Designing a minibinder against XisI

The target is the XisI protein from Bacteroidota: MKKVKKYGDAISTLLKGYQHDLSSQNIEEHIITDYKHGHFQLLRTGWADENTYRMGILLHFQIKPSGKIWILANWTEDDVAKALIDLGVKKEDIVLGFQPEFVRPYSGYAVA

The starting minibinder has 75 residues: MTEEEKRQELISKLLDAMEDVVEEVPEGEYLYGQHANLLTVLSRVLAEAAGLKKEPRVREMTAKQFLEYIRRVRQ

Predicted starting complex, target first:
């Protein structure tokens, strides 16, 4: 639980930094956290225009039992792994989970 | 397997993975979000494995343009 608390707080800080006021576009952003199971998400909902409903996950992190942060989804244009490092997360505790397993040894982050 | 055969297998797997990702994007659409993030990493690994002098600027390309890039590399 110690790493989940520390790293969970880092992730939560990052997610709050991505929250924007999109009310002029009828879009709401929601931060969903589950510290017990280690899941952290930023998602959007709303009608983007008369005919377009949007619902989707912008960011999804999971802290696995090993204590490592898996980046499971990143639909932003930012390097969120670097953002986590800037918030005190160790590089060896980050896994780029959206990459195929055979690529991970070349990424510079943890493989699992 | 020889080192050259391992390298060619890696190149083939990278190109196949790139194609699978790009096929999720409409041809006329620019690459963005998670697709672009993944393709950028795959392109870096490919360039090193295949000895390419430069990596594509993924976010400046449409899915169609990136597919054409993949086909040129496969030649």
């Amino acid at each position: 639980m110690k790493k989940v608390k520390k790293y969970g707080d880092a992730i939560s800080t990052l997610l709050k930094g991505y929250q924007h006021d999109l009310s002029s576009q009828n879009i709401e952003e929601h931060i969903i956290t589950d510290y017990k199971h280690g899941h952290f998400q930023l998602l959007r909902t709303g009608w983007a225009d008369e005919n377009t409903y949007r619902m989707g996950i912008l960011l999804h992190f999971q802290i696995k039992p090993s204590g490592k942060i898996w980046i499971l989804a990143n639909w932003t244009e930012d390097d969120v792994a670097k953002a986590l490092i800037d918030l005190g997360v160790k590089k060896e505790d980050i896994v780029l989970g959206f990459q195929p397993e055979f690529v991970r040894p070349y990424s510079g982050y943890a493989v699992a | 397997m020889t080192e050259e055969e391992k390298r060619q297998e890696l190149i083939s797997k990278l190109l196949d993975a790139m194609e699978d990702v790009v096929e999720e994007v409409p041809e006329g659409e620019y690459l963005y979000g998670q697709h672009a993030n993944l393709l950028t990493v795959l392109s870096r690994v490919l360039a090193e494995a295949a000895g390419l002098k430069k990596e594509p600027r993924v976010r400046e390309m449409t899915a169609k343009q990136f597919l054409e890039y993949i086909r040129r590399v496969r030649q």

The site runs from the target's strand residues L72 to N74 and the W75 to D78 loop, across L96 and the F98 to P100 loop, to a helical patch containing F102, V103, Y106 and S107. The binder's first helix lies against F102 and Y106, while its second reaches from W75 to Y106.

Every structure and outcome here is computed, and none has been confirmed by experiment. Each round mutates the current lead, meaning the best design so far, and is compared with it.

Round 1. Problem: What is the predicted binding consequence of Q34->W? Solution: Decline. The binder's Q34, at the start of helix 2, rests against the target's A73, W75 and F98 and hydrogen bonds to the backbone of N74. Tryptophan keeps only the W75 contact, suggesting that its double ring fits poorly here. The binder's L14 and V45 newly reach the target's V103, but the starting design stays ahead.

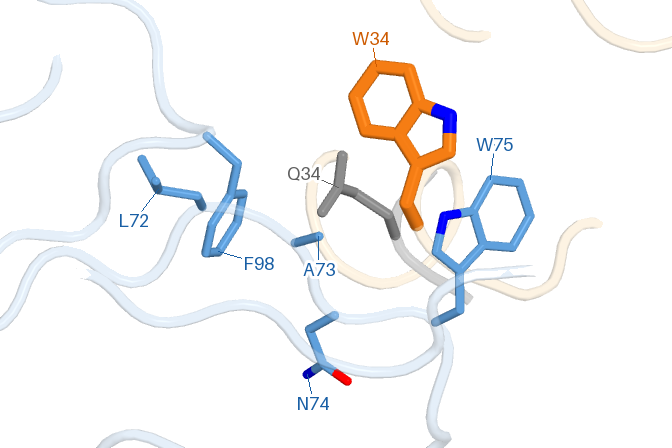
Q34->W beside the target's N74, W75 and F98, with the old side chain in gray, the new one in orange and target residues in blue. Only one of the repeated predictions is pictured each time, with dashes for its possible hydrogen bonds; the text goes by what most predictions agree on, which may be fewer bonds.

Round 2. Problem: What happens to predicted binding when the binder carries L10->F? Solution: It probably stays level. Leucine and phenylalanine at this helix 1 position both lie against the target's F102 and Y106. Either hydrophobic side chain seems adequate for these two rings, and L10 stays.

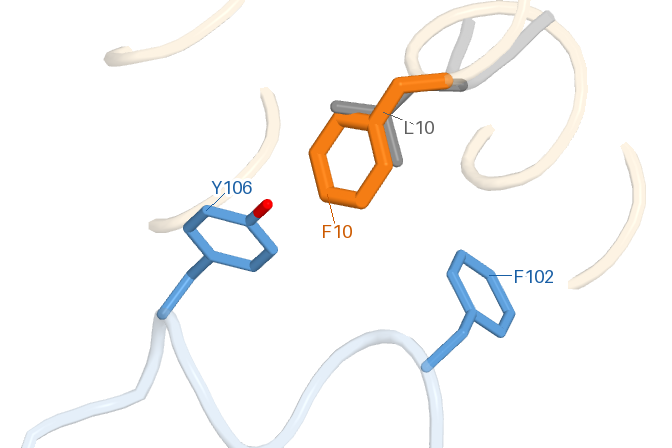
L10->F with the target's F102 and Y106.

Round 3. Problem: If you tried G33->Q with Q34->L, what would you anticipate for binding? Solution: A large predicted decline. The binder's G33, in the loop before helix 2, just grazes the target's N74, W75 and T76. A side chain there may crowd them, while leucine at 34 cannot hydrogen bond through its side chain. The variant has no reliable modelled position on the target, and neither mutation can be blamed alone. Both are dropped.

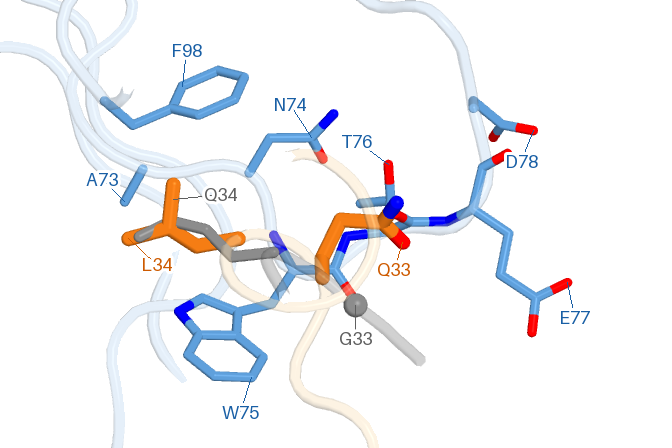
G33->Q and Q34->L, overlaid on the earlier design's pose, with the target's A73 to D78 and F98.

Round 4. Problem: Would you expect H35->D to make a stronger or weaker binder? Solution: Stronger, by prediction. The binder's H35 only brushes the target's W75, and aspartate makes no consistent target contact, so the contacts don't explain the gain. Aspartate often stabilizes the first turn of a helix, which might matter here. This variant becomes the current lead.

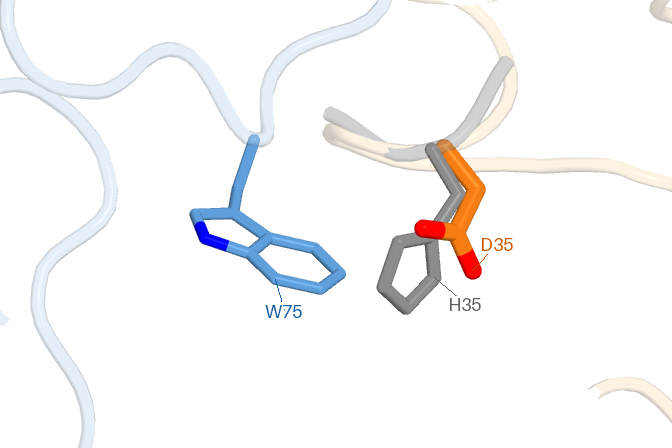
H35->D near the target's W75.

Round 5. Problem: What verdict describes the predicted effect of K13->E on binding? Solution: Decline. Both residues at this helix 1 position lean on the target's F102, and the binder's L14 adds a contact with V103. Lysine's longer, positively charged side chain may suit the aromatic ring better than a carboxylate does. The current lead keeps K13.

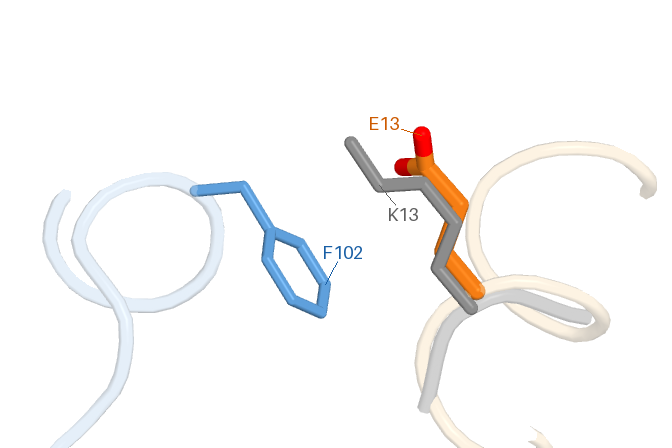
K13->E next to the target's F102.

Round 6. Problem: How does predicted binding respond to G33->Q together with N37->D? Solution: It probably deteriorates sharply. The binder's N37, on helix 2, hydrogen bonds to the target backbone at N74 and T76. Aspartate lacks the amide that donates such bonds, and the variant cannot be placed with confidence. Yet G33->Q is also present in round 3, so it could account for both results. Neither mutation is kept.

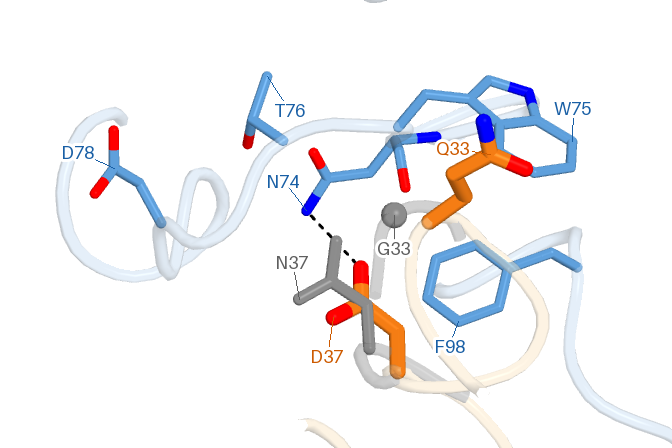
N37->D and G33->Q with the target's N74, W75, T76, D78 and F98.

Round 7. Problem: If you tried V45->I, what binding outcome would you anticipate? Solution: A predicted decline. Isoleucine preserves this helix 2 position's contact with the target's Y106, but the binder's V41, one turn away, loses touch with the target's L96. The extra carbon may nudge the helix off its seat. V45 remains.

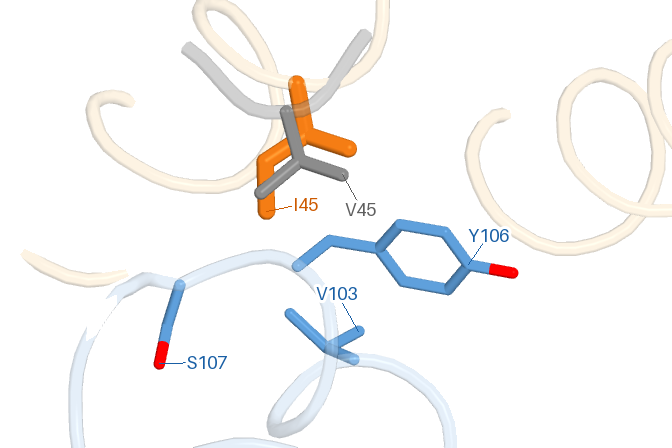
V45->I among the target's V103, Y106 and S107.

Round 8. Problem: With Q34->T, would you call the binder stronger or weaker? Solution: Weaker, as modelled. In the current lead, Q34 hydrogen bonds to the target's N74 backbone and touches W75 and F98. Threonine keeps the N74 bond and the F98 contact, adds a backbone-to-backbone bond with N74, and trades packing on W75 for a hydrogen bond. The binder's Y32 also meets W75. These contacts don't explain the loss, though a short, branched side chain may sit awkwardly here. Q34 stays.

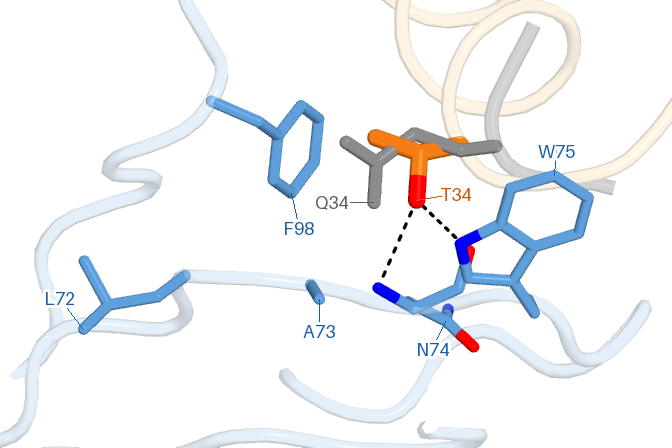
Q34->T with the target's L72 to W75 and F98.

Round 9. Problem: In brief, what binding consequence is predicted for T2->S with E23->K? Solution: Essentially none. The binder's position 2 is in the N-terminal loop and position 23 is on helix 1. Neither engages the target consistently before or after, which likely explains why even a charge reversal is tolerated. The current lead is unchanged.

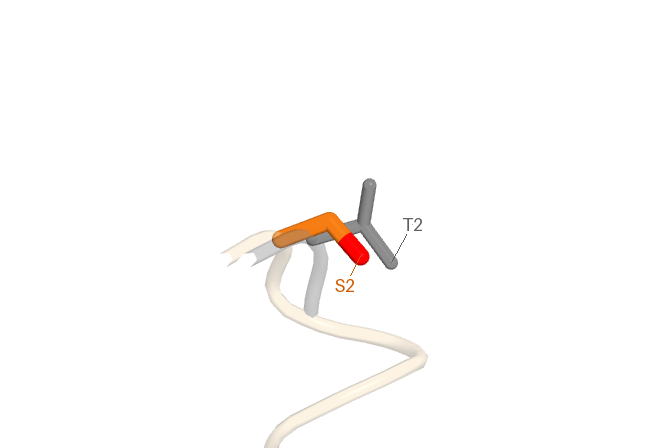
T2->S, with no target residue close enough to be drawn.

Round 10. Problem: What happens to predicted binding with A17->D? Solution: It probably deteriorates severely. In the current lead, A17 on helix 1 makes only glancing contact with the target's F102. With aspartate, no dependable binding arrangement emerges. Its short side chain may hold a charge too close to the nonpolar P100 and F102, and aspartate is also a poor fit for the middle of a helix. The mutation is discarded.

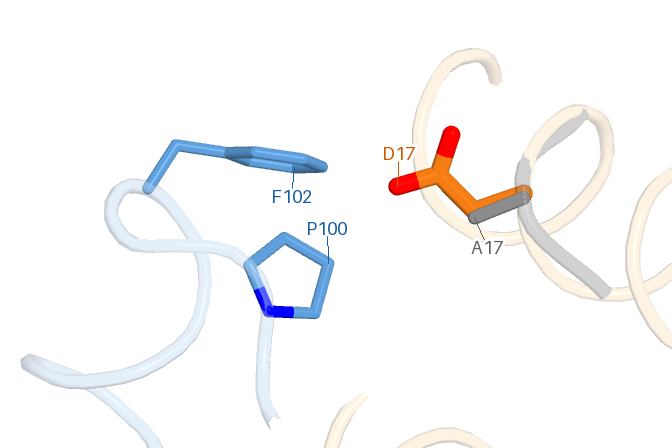
A17->D near the target's P100 and F102.

Round 11. Problem: If you tried K13->F, what would you anticipate for binding? Solution: A steep predicted decline. The binder's flexible lysine lies along the target's F102, whereas the phenylalanine variant has no trustworthy placement. Two aromatic rings can pair well, but a rigid ring may not fit where lysine does. K13 is retained.

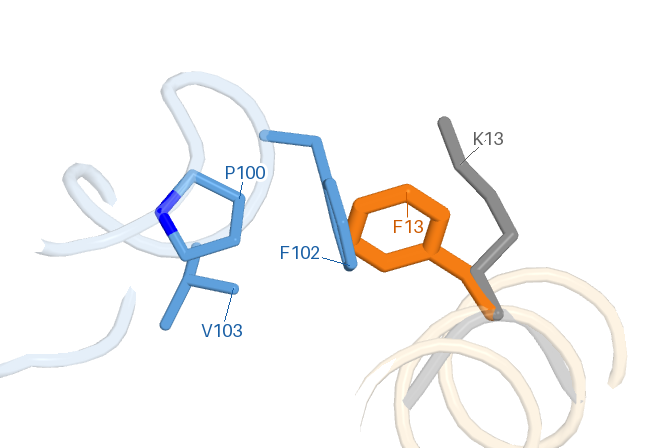
K13->F, overlaid on the earlier design's pose, with the target's P100, F102 and V103.

Round 12. Problem: Would A17->E give a stronger or weaker binder? Solution: Stronger, the prediction says. Where alanine skims the target's F102, glutamate settles against P100. It has the same charge as the aspartate of round 10, but its extra methylene plausibly supplies nonpolar contact while letting the carboxylate reach solvent. It also suits a helix better. E17 joins D35 in the current lead.

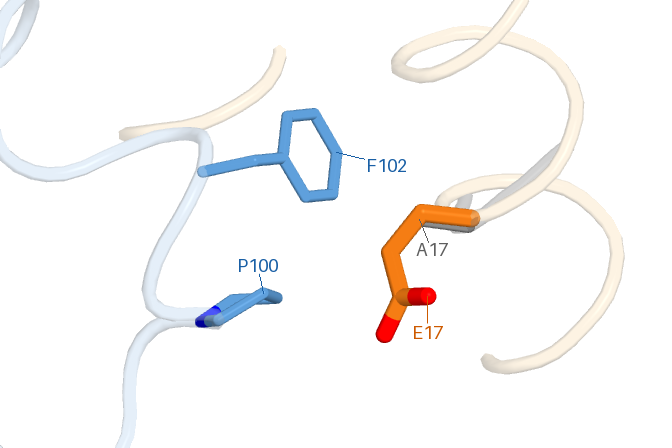
A17->E alongside the target's P100 and F102.

Round 13. Problem: What is the predicted binding consequence of D35->H with L38->K? Solution: Improvement. Restored to the binder, H35 now rests on the target's W75. On the same helix, L38 touches the target's F98 and Q99, while K38 keeps F98 and hydrogen bonds to Q99 through its own backbone. The binder's Q34 gains packing against N74, and its R44 bonds to the backbone of S107. In exchange, its N37 loses contact with F98 and its R59 loses a bond to the T76 backbone. The interface seems to resettle, and the credit cannot be divided between the mutations. Both enter the current lead, undoing round 4.

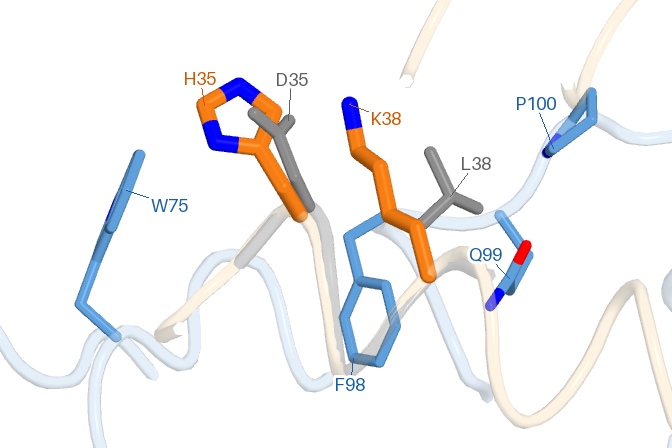
L38->K and D35->H with the target's W75, F98, Q99 and P100.

Round 14. Problem: What happens to predicted binding when the binder carries K38->F? Solution: It probably deteriorates. Phenylalanine keeps the backbone bond to the target's Q99 but leaves F98 for Q99 and P100, and the binder's H35 comes away from W75. A stiff ring may shift helix 2 where a flexible chain can adapt. K38 stays.

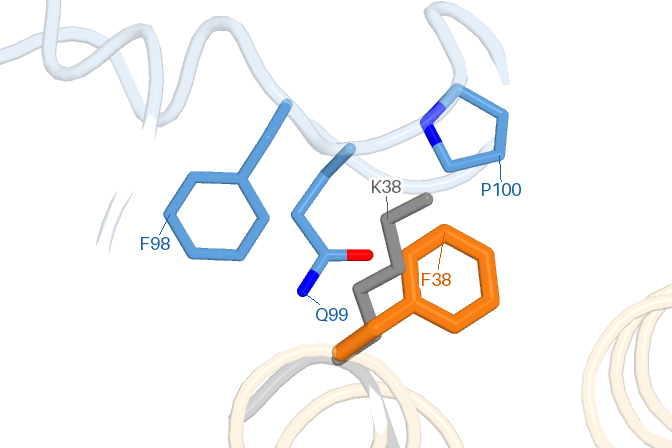
K38->F against the target's F98, Q99 and P100.

Round 15. Problem: If you tried G33->L, what binding outcome would you anticipate? Solution: A large predicted decline. Where glycine hardly meets the target, leucine presses against W75, T76 and E77, and the binder's Y32 also reaches W75. However, the binder's Q34 loses its backbone-to-backbone bond with N74 and its contact with F98. Together with rounds 3 and 6, this suggests the loop needs glycine's small size or backbone freedom. G33 is kept.

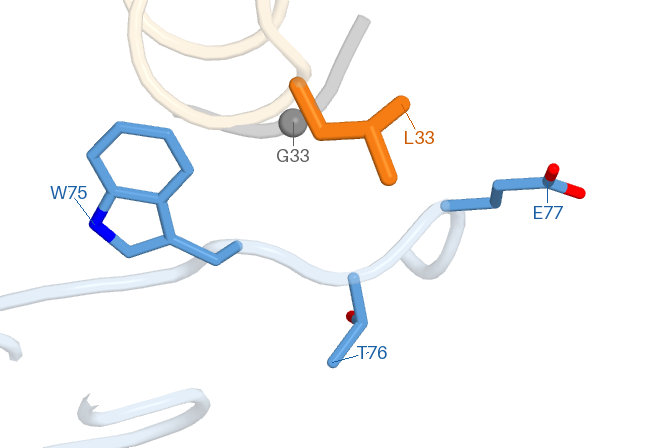
G33->L beside the target's W75, T76 and E77.

Round 16. Problem: Would you call the H35->L variant a stronger or weaker binder? Solution: Weaker, as computed. Histidine lies against the target's W75, leucine only brushes it, and the binder's Q34 loses its packing on N74. The start of helix 2 may prefer a polar residue, which would also fit the result for aspartate in round 4. The current lead keeps H35.

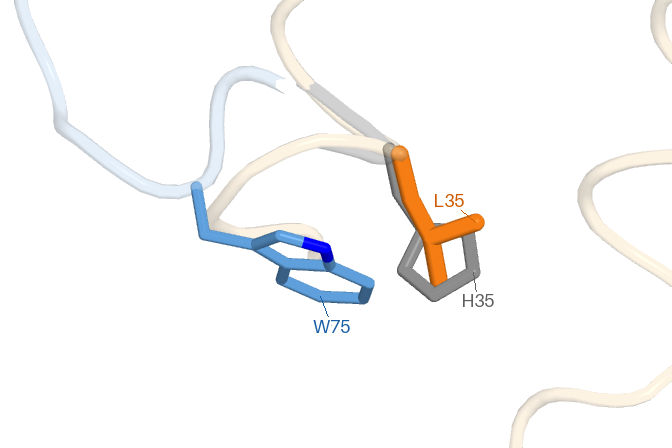
H35->L near the target's W75.

Round 17. Problem: What, briefly, is the predicted binding consequence of Q34->H? Solution: Essentially none. Histidine keeps the contact with the target's W75 but gives up glutamine's contacts with A73, N74 and F98, including the hydrogen bonds. The contacts don't explain why this is tolerated. Tryptophan loses much the same set in round 1, so its bulk may be the real trouble there. Q34 remains.

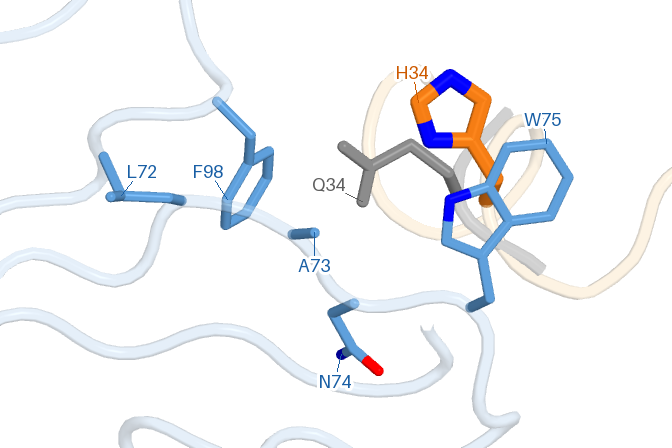
Q34->H with the target's L72 to W75 and F98.

Round 18. Problem: How does predicted binding respond to K38->Y? Solution: It probably deteriorates sharply. Tyrosine keeps the F98 contact and the backbone bond to Q99, and adds packing on the target's Q99 and P100. Meanwhile the binder's E17 loses P100, so the ring may be displacing it. As in round 14, an aromatic residue seems too bulky here, and K38 is retained.

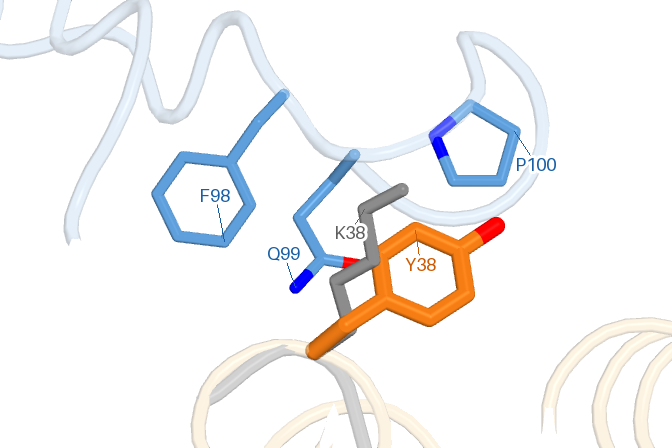
K38->Y with the target's F98, Q99 and P100.

The best design overall comes from round 13 and differs from the start only by A17->E and L38->K. It is predicted to bind far better than the starting design, with a confidently modelled interface.

Its sequence is: MTEEEKRQELISKLLDEMEDVVEEVPEGEYLYGQHANKLTVLSRVLAEAAGLKKEPRVREMTAKQFLEYIRRVRQ

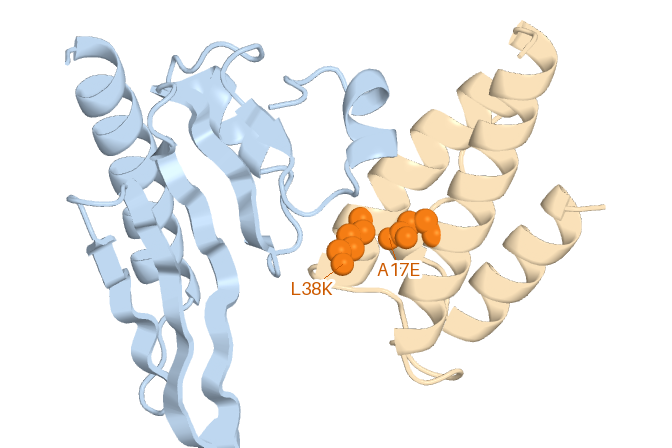
The final complex, with the target in pale blue, the binder in pale orange and side chains that differ from the start as orange spheres.

So what does XisI want from a binder? On helix 1, the predictions favor hydrophobic side chains at 10 and 14 against the target's F102, with either leucine or phenylalanine at 10 also covering Y106. They favor lysine at 13 over glutamate or phenylalanine, and glutamate at 17 to reach the target's P100. Aspartate at 17 is one to avoid.

Near the target's N74 to T76, they favor glycine at binder position 33, a medium-sized polar residue such as glutamine or histidine at 34, and histidine over leucine at 35. The binder's N37 bonds to the target backbone here, though it is never tested alone. Position 38 does best with a flexible chain along the target's F98, with lysine in the best design, and poorly with aromatic rings.

Further along, the binder's V41, L42 and V45 cover the target's L96, Q99, V103 and Y106, while R44 bonds to the S107 backbone and R59 rests on E77. Of these, only 45 is varied, and valine is preferred to isoleucine. Above all, the predictions discourage a side chain at 33 or a ring at 38, where new contacts come at the expense of existing ones.